# Fitting a nanobody to an archaeal HemS/ChuX protein

This site mixes oily side chains with charged and polar ones across strands and loops, so a binder must cover hydrophobic surface without leaving buried polar groups unpartnered. The target is a haemin-degrading HemS/ChuX domain-containing protein from Archaea. All structures and binding effects described here are computed predictions, not measurements.

Target sequence: MLFDLLSDIVKIDDVLLIIKNNVAVSETRSNSLSIRQKEKWITIGDNDGPSHMHINSELITHAEFVEEQKPDLISFSIRFYDQNQERVIGAFFTKMYDLNNHLVVGRKKIYDDLNQKYGSKIKF

Starting nanobody: EVQLVESGGGLVQPGRSLTLSCAASGFTSSIDWMGWYRQAPGKQRELVAAIMDGSTDYADSVKGRFTISRDNAKNSIYLQMNSLRPEDTALYYCAARDSVNNPYYWGQGTQVTVSS

Computed backbone of the complex, before any changes:
């Protein structure tokens, strides 16, 4: 379920919700954000708060847990796609590594438990 | 584009001090982590000092002698190096990691040479 997955993500601190197009990148940190749904619209953040977003749940067709190997580190994300296979939202886990660039085992477990709960590839 | 520019290196006598500076520019994502690495000839690159969200950590070999600091307004970090020793001689690199663990960005380095 899309709402259940987004709700679980928003409850985790220090996840960046990223929306990117040819002109701009918007990054919203998950900390202290609310989430709710009315009909097709999922809203993250309070309408009268410093920022919020409205997500058309009918236009997100699938999601994927992605561990992307970088030269020194692994990027951990959950990526949301439309019917054209375009990434429309990315949830990127920050703070996966400590000051000494060692993986934070407890935070990796949070990512892995979520991956186990929903599977690596999810259709909505 | 992303740039990290180090400065402040030089030749100094043992027991003296230097301050290294690193200015970061061109980033389109948040920078959570910044740090200083050093590499002596024939040795592997080692992390010397790091700063993330106000927390700091240091290599054992420099603890008590080196201090990292960050100016959030300038996206710059500094390395105050006191009580310098010959074994601190190395090429010092500034590094940054954005919030989503994109590849480390590296400067070209600044040479520190501690010799009589």

Numbering runs sequentially along each chain, not by an antibody scheme. Residues belong to the binder unless marked as the target's. Each step modifies the running best, initially the starting nanobody.

## Step 1

Problem: Asp32 in CDR1 grazes target Thr94 and Lys95, while Ile51 and Ser55 in CDR2 graze target Leu99. Does putting alanine, valine and glycine in their respective places sacrifice binding strength?

Solution: Yes, much predicted strength is sacrificed. No reliable complex emerges, and such faint original contacts do not explain why.

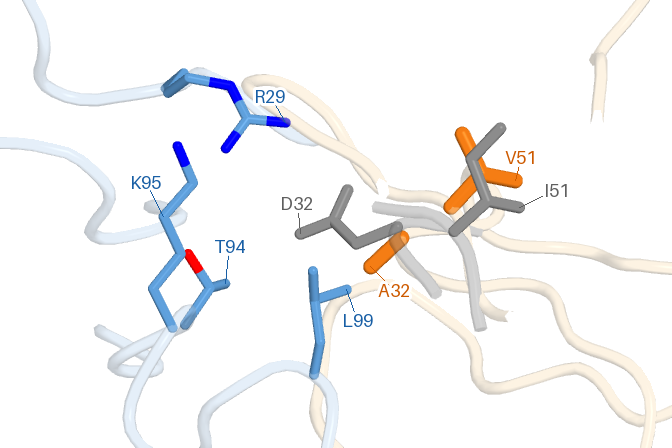
Alanine in place of Asp32 and valine in place of Ile51 near target Lys95 and Leu99, with old side chains gray, new ones orange and target residues blue. Each close-up shows one of several predicted models, with close polar atoms joined by dashes; the text follows the consensus of the predictions, so the two can differ.

## Step 2

Problem: Met52 rests on target Asp98 and Leu99. In CDR3, Ser99 meets target Thr94, and Val100 meets target Phe92 while its backbone hydrogen-bonds to target Ser75. Do tyrosine, leucine and glutamate in their respective places cost us any binding?

Solution: Yes, predicted binding falls sharply, leaving no trustworthy pose. A charge beside a phenyl ring is a plausible culprit, but that swap is not isolated.

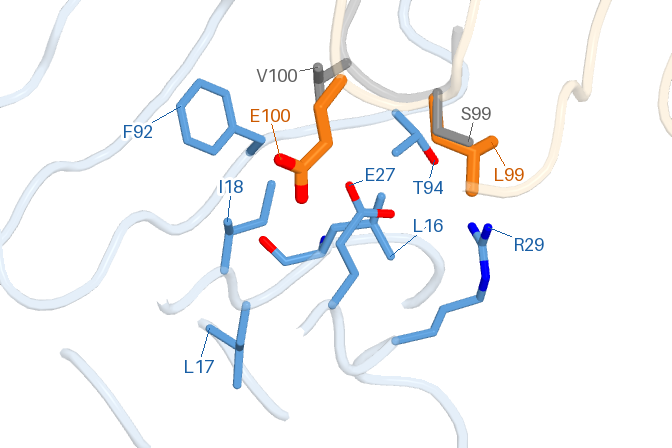
Glutamate in place of Val100 and leucine in place of Ser99, overlaid on the earlier pose near target Ile18, Phe92 and Thr94.

## Step 3

Problem: Ala50 and Ile51 skim target Leu99, which Met52 presses against. Are methionine in place of Ala50 and tryptophan in place of both Ile51 and Met52 predicted to improve on the running best?

Solution: No, this is a long step backward, with no dependable pose. Three larger neighbours may overcrowd CDR2.

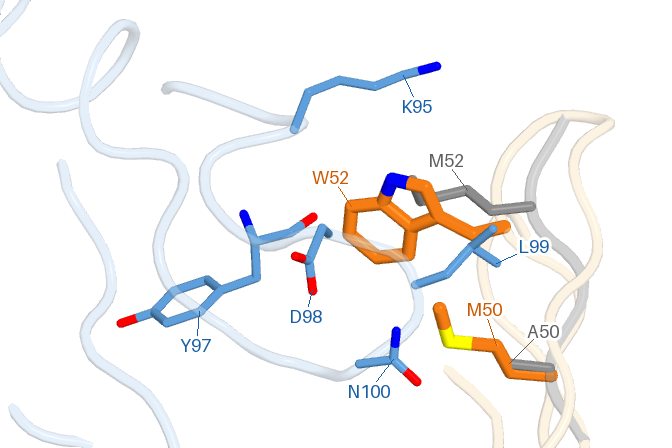
Tryptophan in place of Met52 and methionine in place of Ala50, overlaid on the earlier pose near target Asp98 and Leu99.

## Step 4

Problem: Asp57 in CDR2 contacts target Leu99 and hydrogen-bonds to target Asn100. In CDR3, Asn102 grazes target Lys70, and Pro103 lies against target Lys70 and Pro71. Do phenylalanine, glutamine and leucine in their respective places sacrifice binding strength?

Solution: No, predicted strength improves greatly, and all three swaps carry forward. Phe57 covers target Leu99 and Asn100, Gln102 reaches target Leu73, Ile74, Ser75 and Tyr97, and Leu103 keeps proline's partners. Met52 gains target Lys95 and Val100 gains target Ile18, while binder Asn101 leaves target Tyr97. Broader packing probably helps, though no single swap can take the credit.

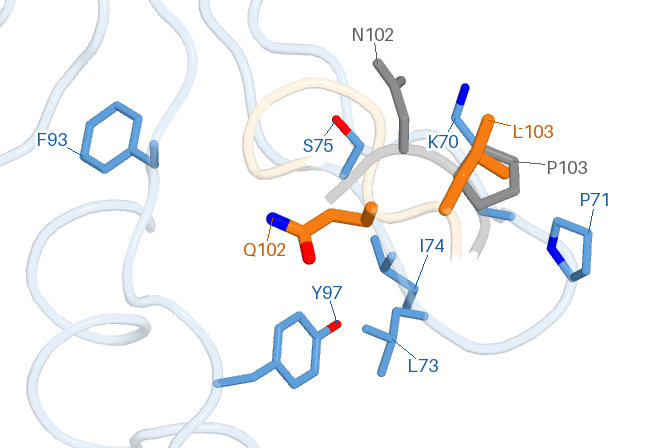
Glutamine in place of Asn102 and leucine in place of Pro103, near target Lys70, Pro71, Leu73 and Tyr97.

## Step 5

Problem: Ser30 in CDR1 hydrogen-bonds to target Glu27 through both backbone and side chain. Does leucine in place of Ser30 cost us anything?

Solution: Yes, much predicted binding is lost, and the pose becomes uncertain. Leucine has no hydroxyl to offer the carboxylate, which likely matters.

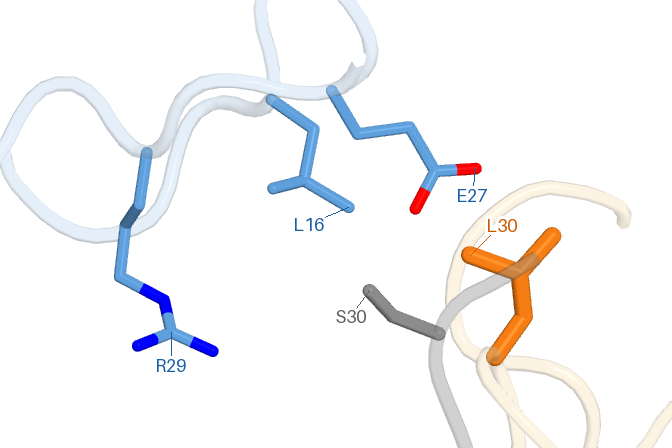
Leucine in place of Ser30, near target Leu16, Glu27 and Arg29.

## Step 6

Problem: Ile51 skims target Leu99, Ser99 meets target Thr94, and Gln102 lies against target Leu73, Ile74, Ser75 and Tyr97. Are valine, leucine and methionine in their respective places predicted to be an improvement?

Solution: No, they are a large setback, without a credible complex. Two polar CDR3 side chains turn oily, which may spoil the loop's fit.

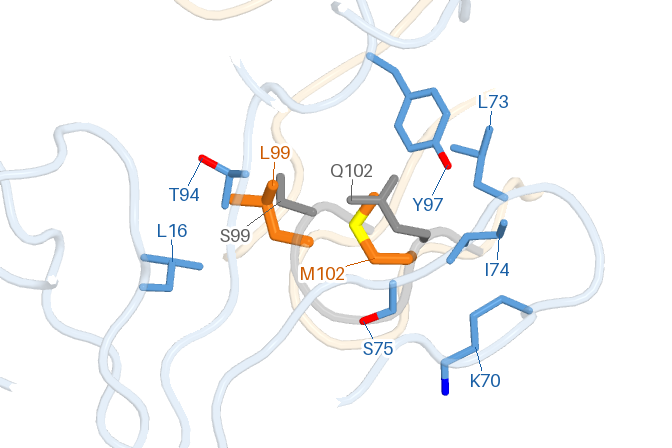
Methionine in place of Gln102 and leucine in place of Ser99, near target Leu73, Ser75 and Thr94.

## Step 7

Problem: Asp32 now forms a salt bridge with target Arg29 and touches target Lys95. Arg97 in CDR3 hydrogen-bonds to target Asn101 and, like Gln102, contacts target Leu73. Do tyrosine in place of Asp32, threonine in place of Arg97 and methionine in place of Gln102 sacrifice strength?

Solution: Yes, predicted strength drops steeply, and no pose is convincing. Removing two charged groups that have partners could be responsible.

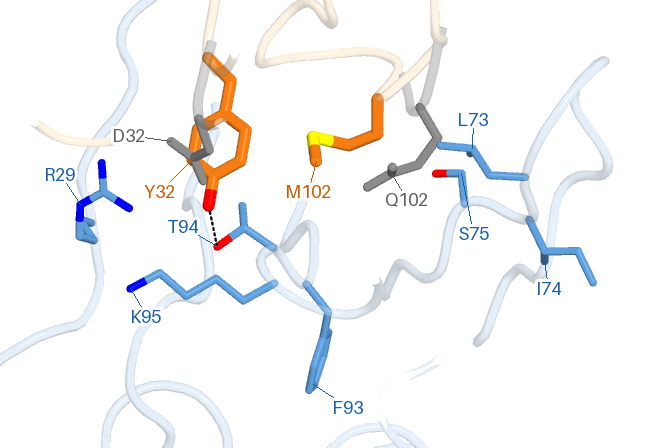
Methionine in place of Gln102 and tyrosine in place of Asp32, near target Arg29, Leu73 and Lys95.

## Step 8

Problem: Asp53 in CDR2 pairs with target Lys95 but sits near the like charge of target Asp14. Ser55 grazes target Leu99, and binder Asn101 grazes target Lys70 and Ser75. Do glutamate, leucine and glutamine in their respective places cost us binding?

Solution: Yes, the predicted loss is large, with no reliable placement. Lengthening Asp53 might disturb its salt bridge, but all three side chains grow together.

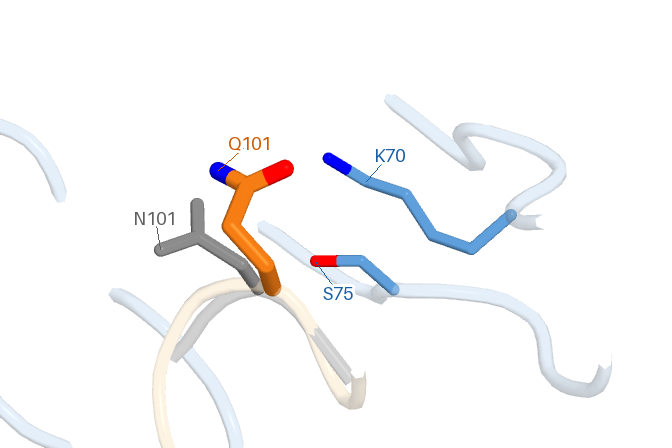
Glutamine in place of binder Asn101, overlaid on the earlier pose near target Lys70 and Ser75.

## Step 9

Problem: Trp33 in CDR1 leans on target Leu99 and hydrogen-bonds to its backbone, while Ala50 just brushes that leucine. Are asparagine in place of Trp33 and leucine in place of Ala50 predicted to improve on the running best?

Solution: No, the variant fares far worse and finds no dependable pose. Either lost ring contacts or added bulk at position 50 could explain it.

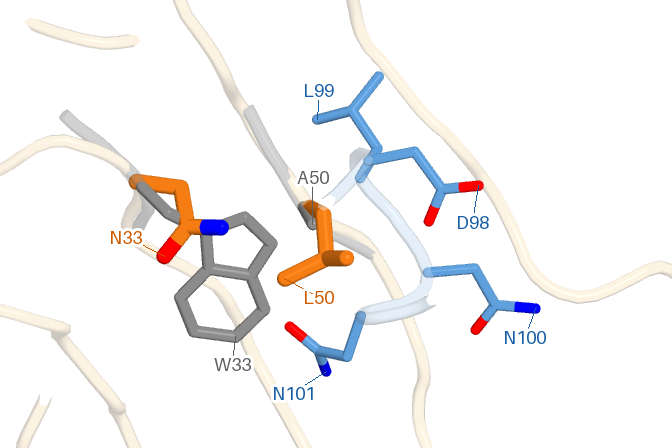
Asparagine in place of Trp33 and leucine in place of Ala50, overlaid on the earlier pose near target Leu99 and Asn101.

## Step 10

Problem: Ser30 hydrogen-bonds to target Glu27, Thr56 in CDR2 skims target Leu99, and Phe57 covers target Leu99 and Asn100. Do lysine, isoleucine and tyrosine in their respective places sacrifice strength?

Solution: Yes, modelled strength falls heavily, and the complex is unresolved. Losing serine's hydroxyl echoes step 5, though the other swaps may contribute.

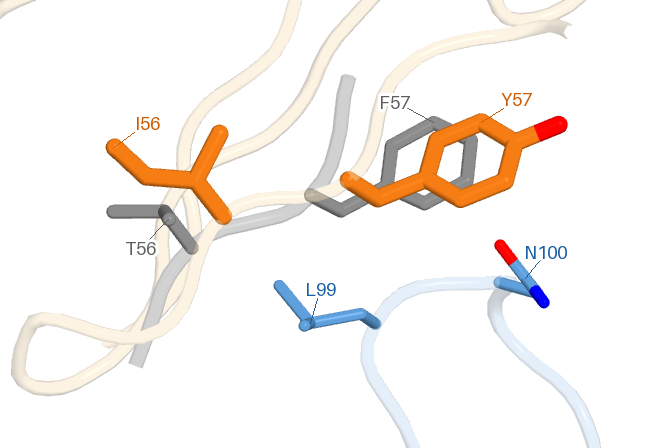
Tyrosine in place of Phe57 and isoleucine in place of Thr56, near target Leu99 and Asn100.

## Step 11

Problem: Ser55 makes only glancing contact with target Leu99. Does aspartate in place of Ser55 cost us anything?

Solution: No cost; predicted binding roughly holds, and the running best keeps serine. Asp55 touches that leucine just as lightly, suggesting a peripheral position where water can accommodate the charge.

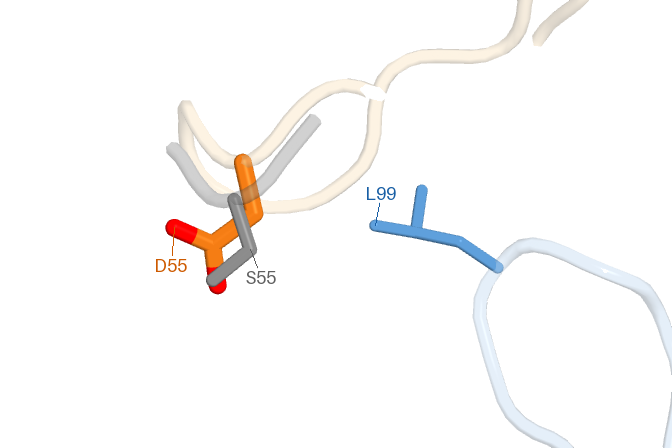
Aspartate in place of Ser55, near target Leu99.

## Step 12

Problem: Met52 rests against target Lys95, Asp98 and Leu99, while binder Asn101 grazes target Lys70 and Ser75. Are arginine in place of Met52 and aspartate in place of Asn101 predicted to be an improvement?

Solution: Yes, an improvement, and both swaps carry forward. Arg52 still contacts target Lys95 and Leu99 and adds a hydrogen bond to the backbone of target Tyr97. Asp101 forms a salt bridge with target Lys70, while Gln102 loses target Ile74. Either new polar link, or both, may supply the gain.

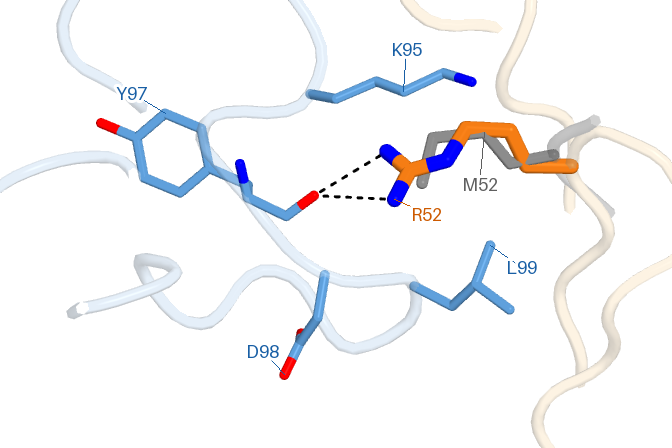
Arginine in place of Met52, near target Lys95, Tyr97 and Leu99.

## Step 13

Problem: Arg97 lies along target Leu73 and hydrogen-bonds to target Asn101. Does lysine in place of Arg97 sacrifice strength?

Solution: Yes, predicted strength is sacrificed. Lysine keeps the packing but not the hydrogen bond. Asp101 gains packing against target Lys70, but Trp33 loses its bond to target Leu99, and framework Leu47 leaves target Asn100. Positive charge alone seems insufficient without arginine's reach and branched hydrogen-bond donors.

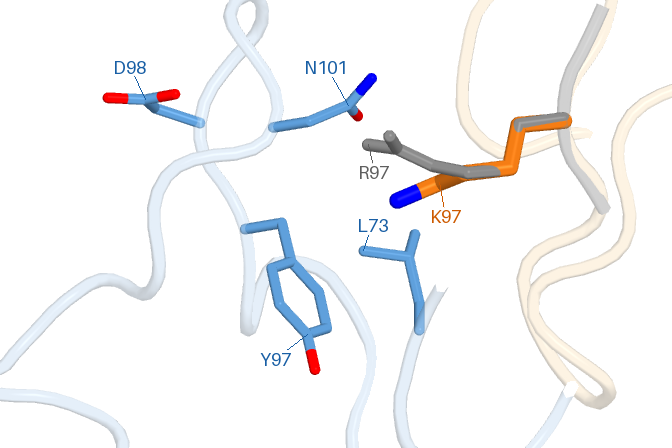
Lysine in place of Arg97, near target Leu73, Tyr97 and Asn101.

## Step 14

Problem: Val100 nestles against target Ile18 and Phe92, its backbone bonded to target Ser75. Gln102 contacts target Leu73 and Ser75. Do asparagine in place of Val100 and tryptophan in place of Gln102 cost us binding?

Solution: Yes, a great deal of predicted binding is lost, along with any reliable pose. An amide may suit the oily patch poorly, and tryptophan may not fit.

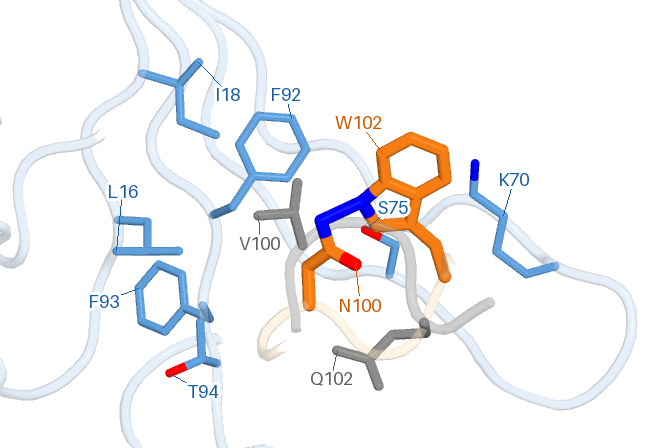
Tryptophan in place of Gln102 and asparagine in place of Val100, overlaid on the earlier pose near target Ile18, Ser75 and Phe92.

## Step 15

Problem: Phe57 covers target Leu99 and Asn100, Arg97 engages target Leu73 and Asn101, and Val100 meets target Ile18 and Phe92. Are histidine, serine and phenylalanine in their respective places predicted to improve on the running best?

Solution: No, they are a major step backward, with no trustworthy complex. Losing arginine is a reasonable suspect, but three contact points change at once.

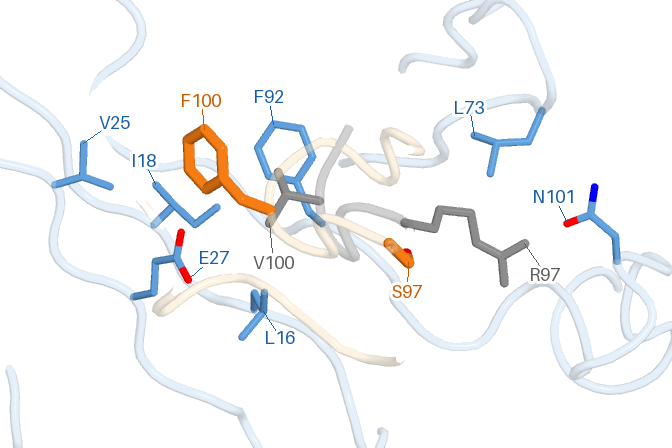
Phenylalanine in place of Val100 and serine in place of Arg97, near target Ile18, Leu73, Phe92 and Asn101.

## Step 16

Problem: Arg97 combines packing against target Leu73 with a hydrogen bond to target Asn101. Does leucine in place of Arg97 sacrifice strength?

Solution: Yes, the predicted sacrifice is large. Leucine retains only the packing. Val100 loses its backbone bond to target Ser75, Asp101 its salt bridge with target Lys70, and Gln102 its contact with target Leu73. Arginine's polar tip may help position the whole of CDR3, consistent with the setbacks involving lysine, threonine and serine.

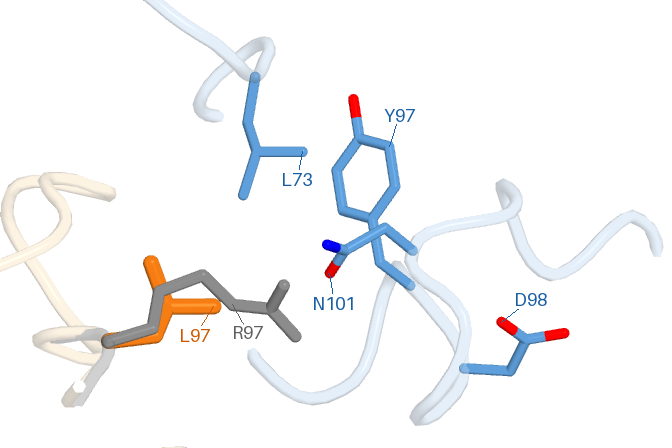
Leucine in place of Arg97, near target Leu73 and Asn101.

## Step 17

Problem: Tyr104 in CDR3 rests on target Asp72 and Leu73 and hydrogen-bonds to target Asn101. Does phenylalanine in place of Tyr104 cost us anything?

Solution: No, it gains predicted binding and joins the running best. Phe104 lies against all three residues without the hydrogen bond, although Arg52 loses target Leu99. Perhaps the hydroxyl's bond does not repay the cost of removing it from water.

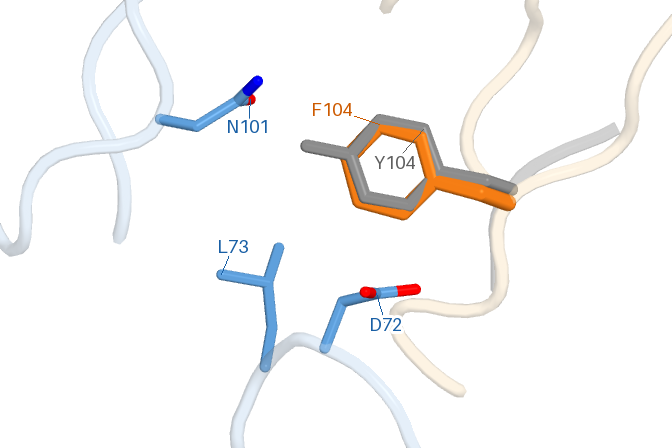
Phenylalanine in place of Tyr104, near target Asp72, Leu73 and Asn101.

## Step 18

Problem: Trp33 contacts target Leu99 and Asn101 and hydrogen-bonds to that leucine's backbone. Is asparagine in place of Trp33 predicted to be an improvement?

Solution: Yes, an improvement, and it is kept. Asn33 loses the hydrogen bond but still touches target Leu99, as Ala50 and Arg52 now do, and Asp101 gains packing against target Lys70. The smaller residue may let its neighbours settle closer. This casts suspicion on Leu50 in step 9, although the surrounding design also differs.

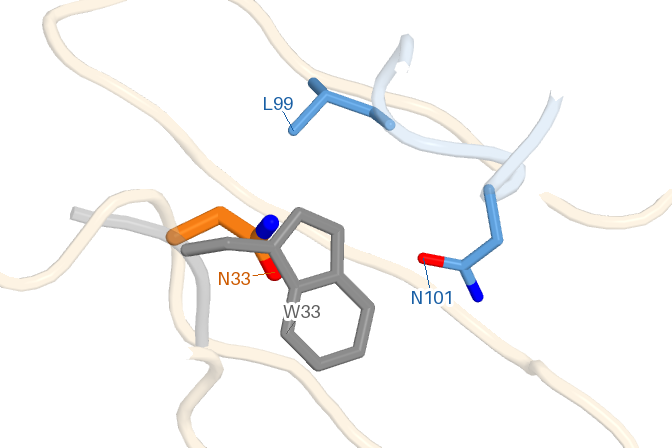
Asparagine in place of Trp33, near target Leu99 and Asn101.

## Step 19

Problem: Ser30 hydrogen-bonds to target Glu27, Asp101 pairs with target Lys70, and Phe104 rests on target Asp72 and Leu73. Do aspartate, asparagine and tryptophan in their respective places sacrifice strength?

Solution: Yes, predicted strength falls greatly, leaving no credible pose. Repulsion from target Glu27, a forfeited salt bridge and a larger ring are all possible causes.

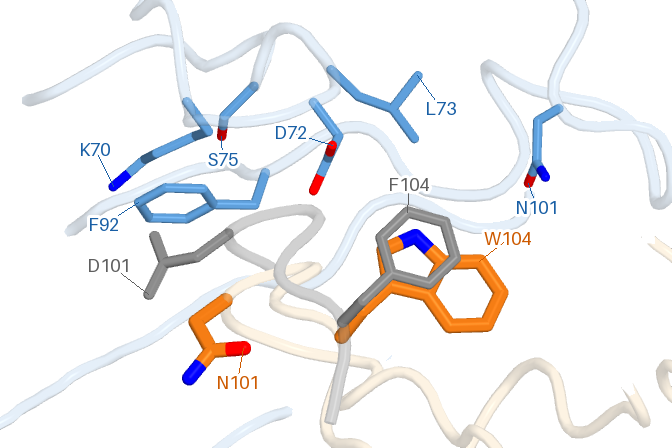
Asparagine in place of Asp101 and tryptophan in place of Phe104, overlaid on the earlier pose near target Lys70, Asp72 and Leu73.

## What this target wants

The overall best comes from step 18 and is predicted to bind far better than the start, with a confidently modelled interface. It carries Asn33, Arg52, Phe57, Asp101, Gln102, Leu103 and Phe104.

Final nanobody: EVQLVESGGGLVQPGRSLTLSCAASGFTSSIDNMGWYRQAPGKQRELVAAIRDGSTFYADSVKGRFTISRDNAKNSIYLQMNSLRPEDTALYYCAARDSVDQLFYWGQGTQVTVSS

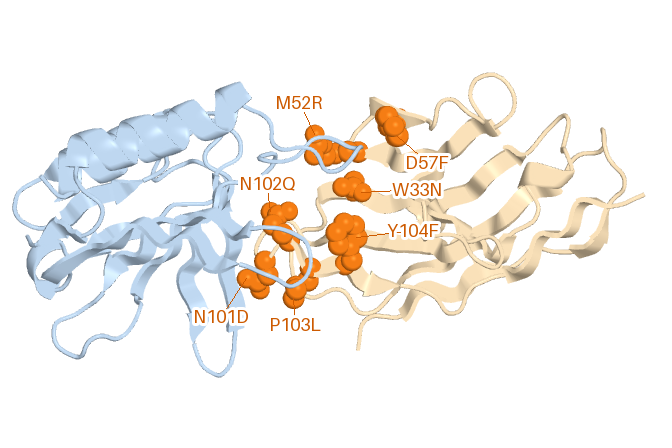
The final complex, with the target pale blue, the binder pale orange and side chains that differ from the start as orange spheres.

The predictions favor a CDR3 built around Arg97, which lies against target Leu73 and hydrogen-bonds to target Asn101 and the backbone of target Tyr97. Hydrophobic side chains accompany it: Val100 on target Ile18 and Phe92, Leu103 on target Lys70 and Pro71, and Phe104 on target Asp72 and Leu73. Asp101 offers target Lys70 an opposite charge, and Gln102 fits against target Leu73, Ser75 and Tyr97.

Around target Leu99, the favored arrangement combines compact Asn33 and Ala50 with larger Arg52 and Phe57. Further polar links join Ser30 to target Glu27, Asp53 to target Lys95 and framework Tyr37 to target Asn101.

Single swaps support Ser30, Asn33, Arg97 and Phe104 most directly, while the other preferences rest on grouped swaps or modelled contacts. The predictions argue against replacing Arg97 or Ser30 and, more tentatively, against polar residues at position 100 or added bulk at position 50.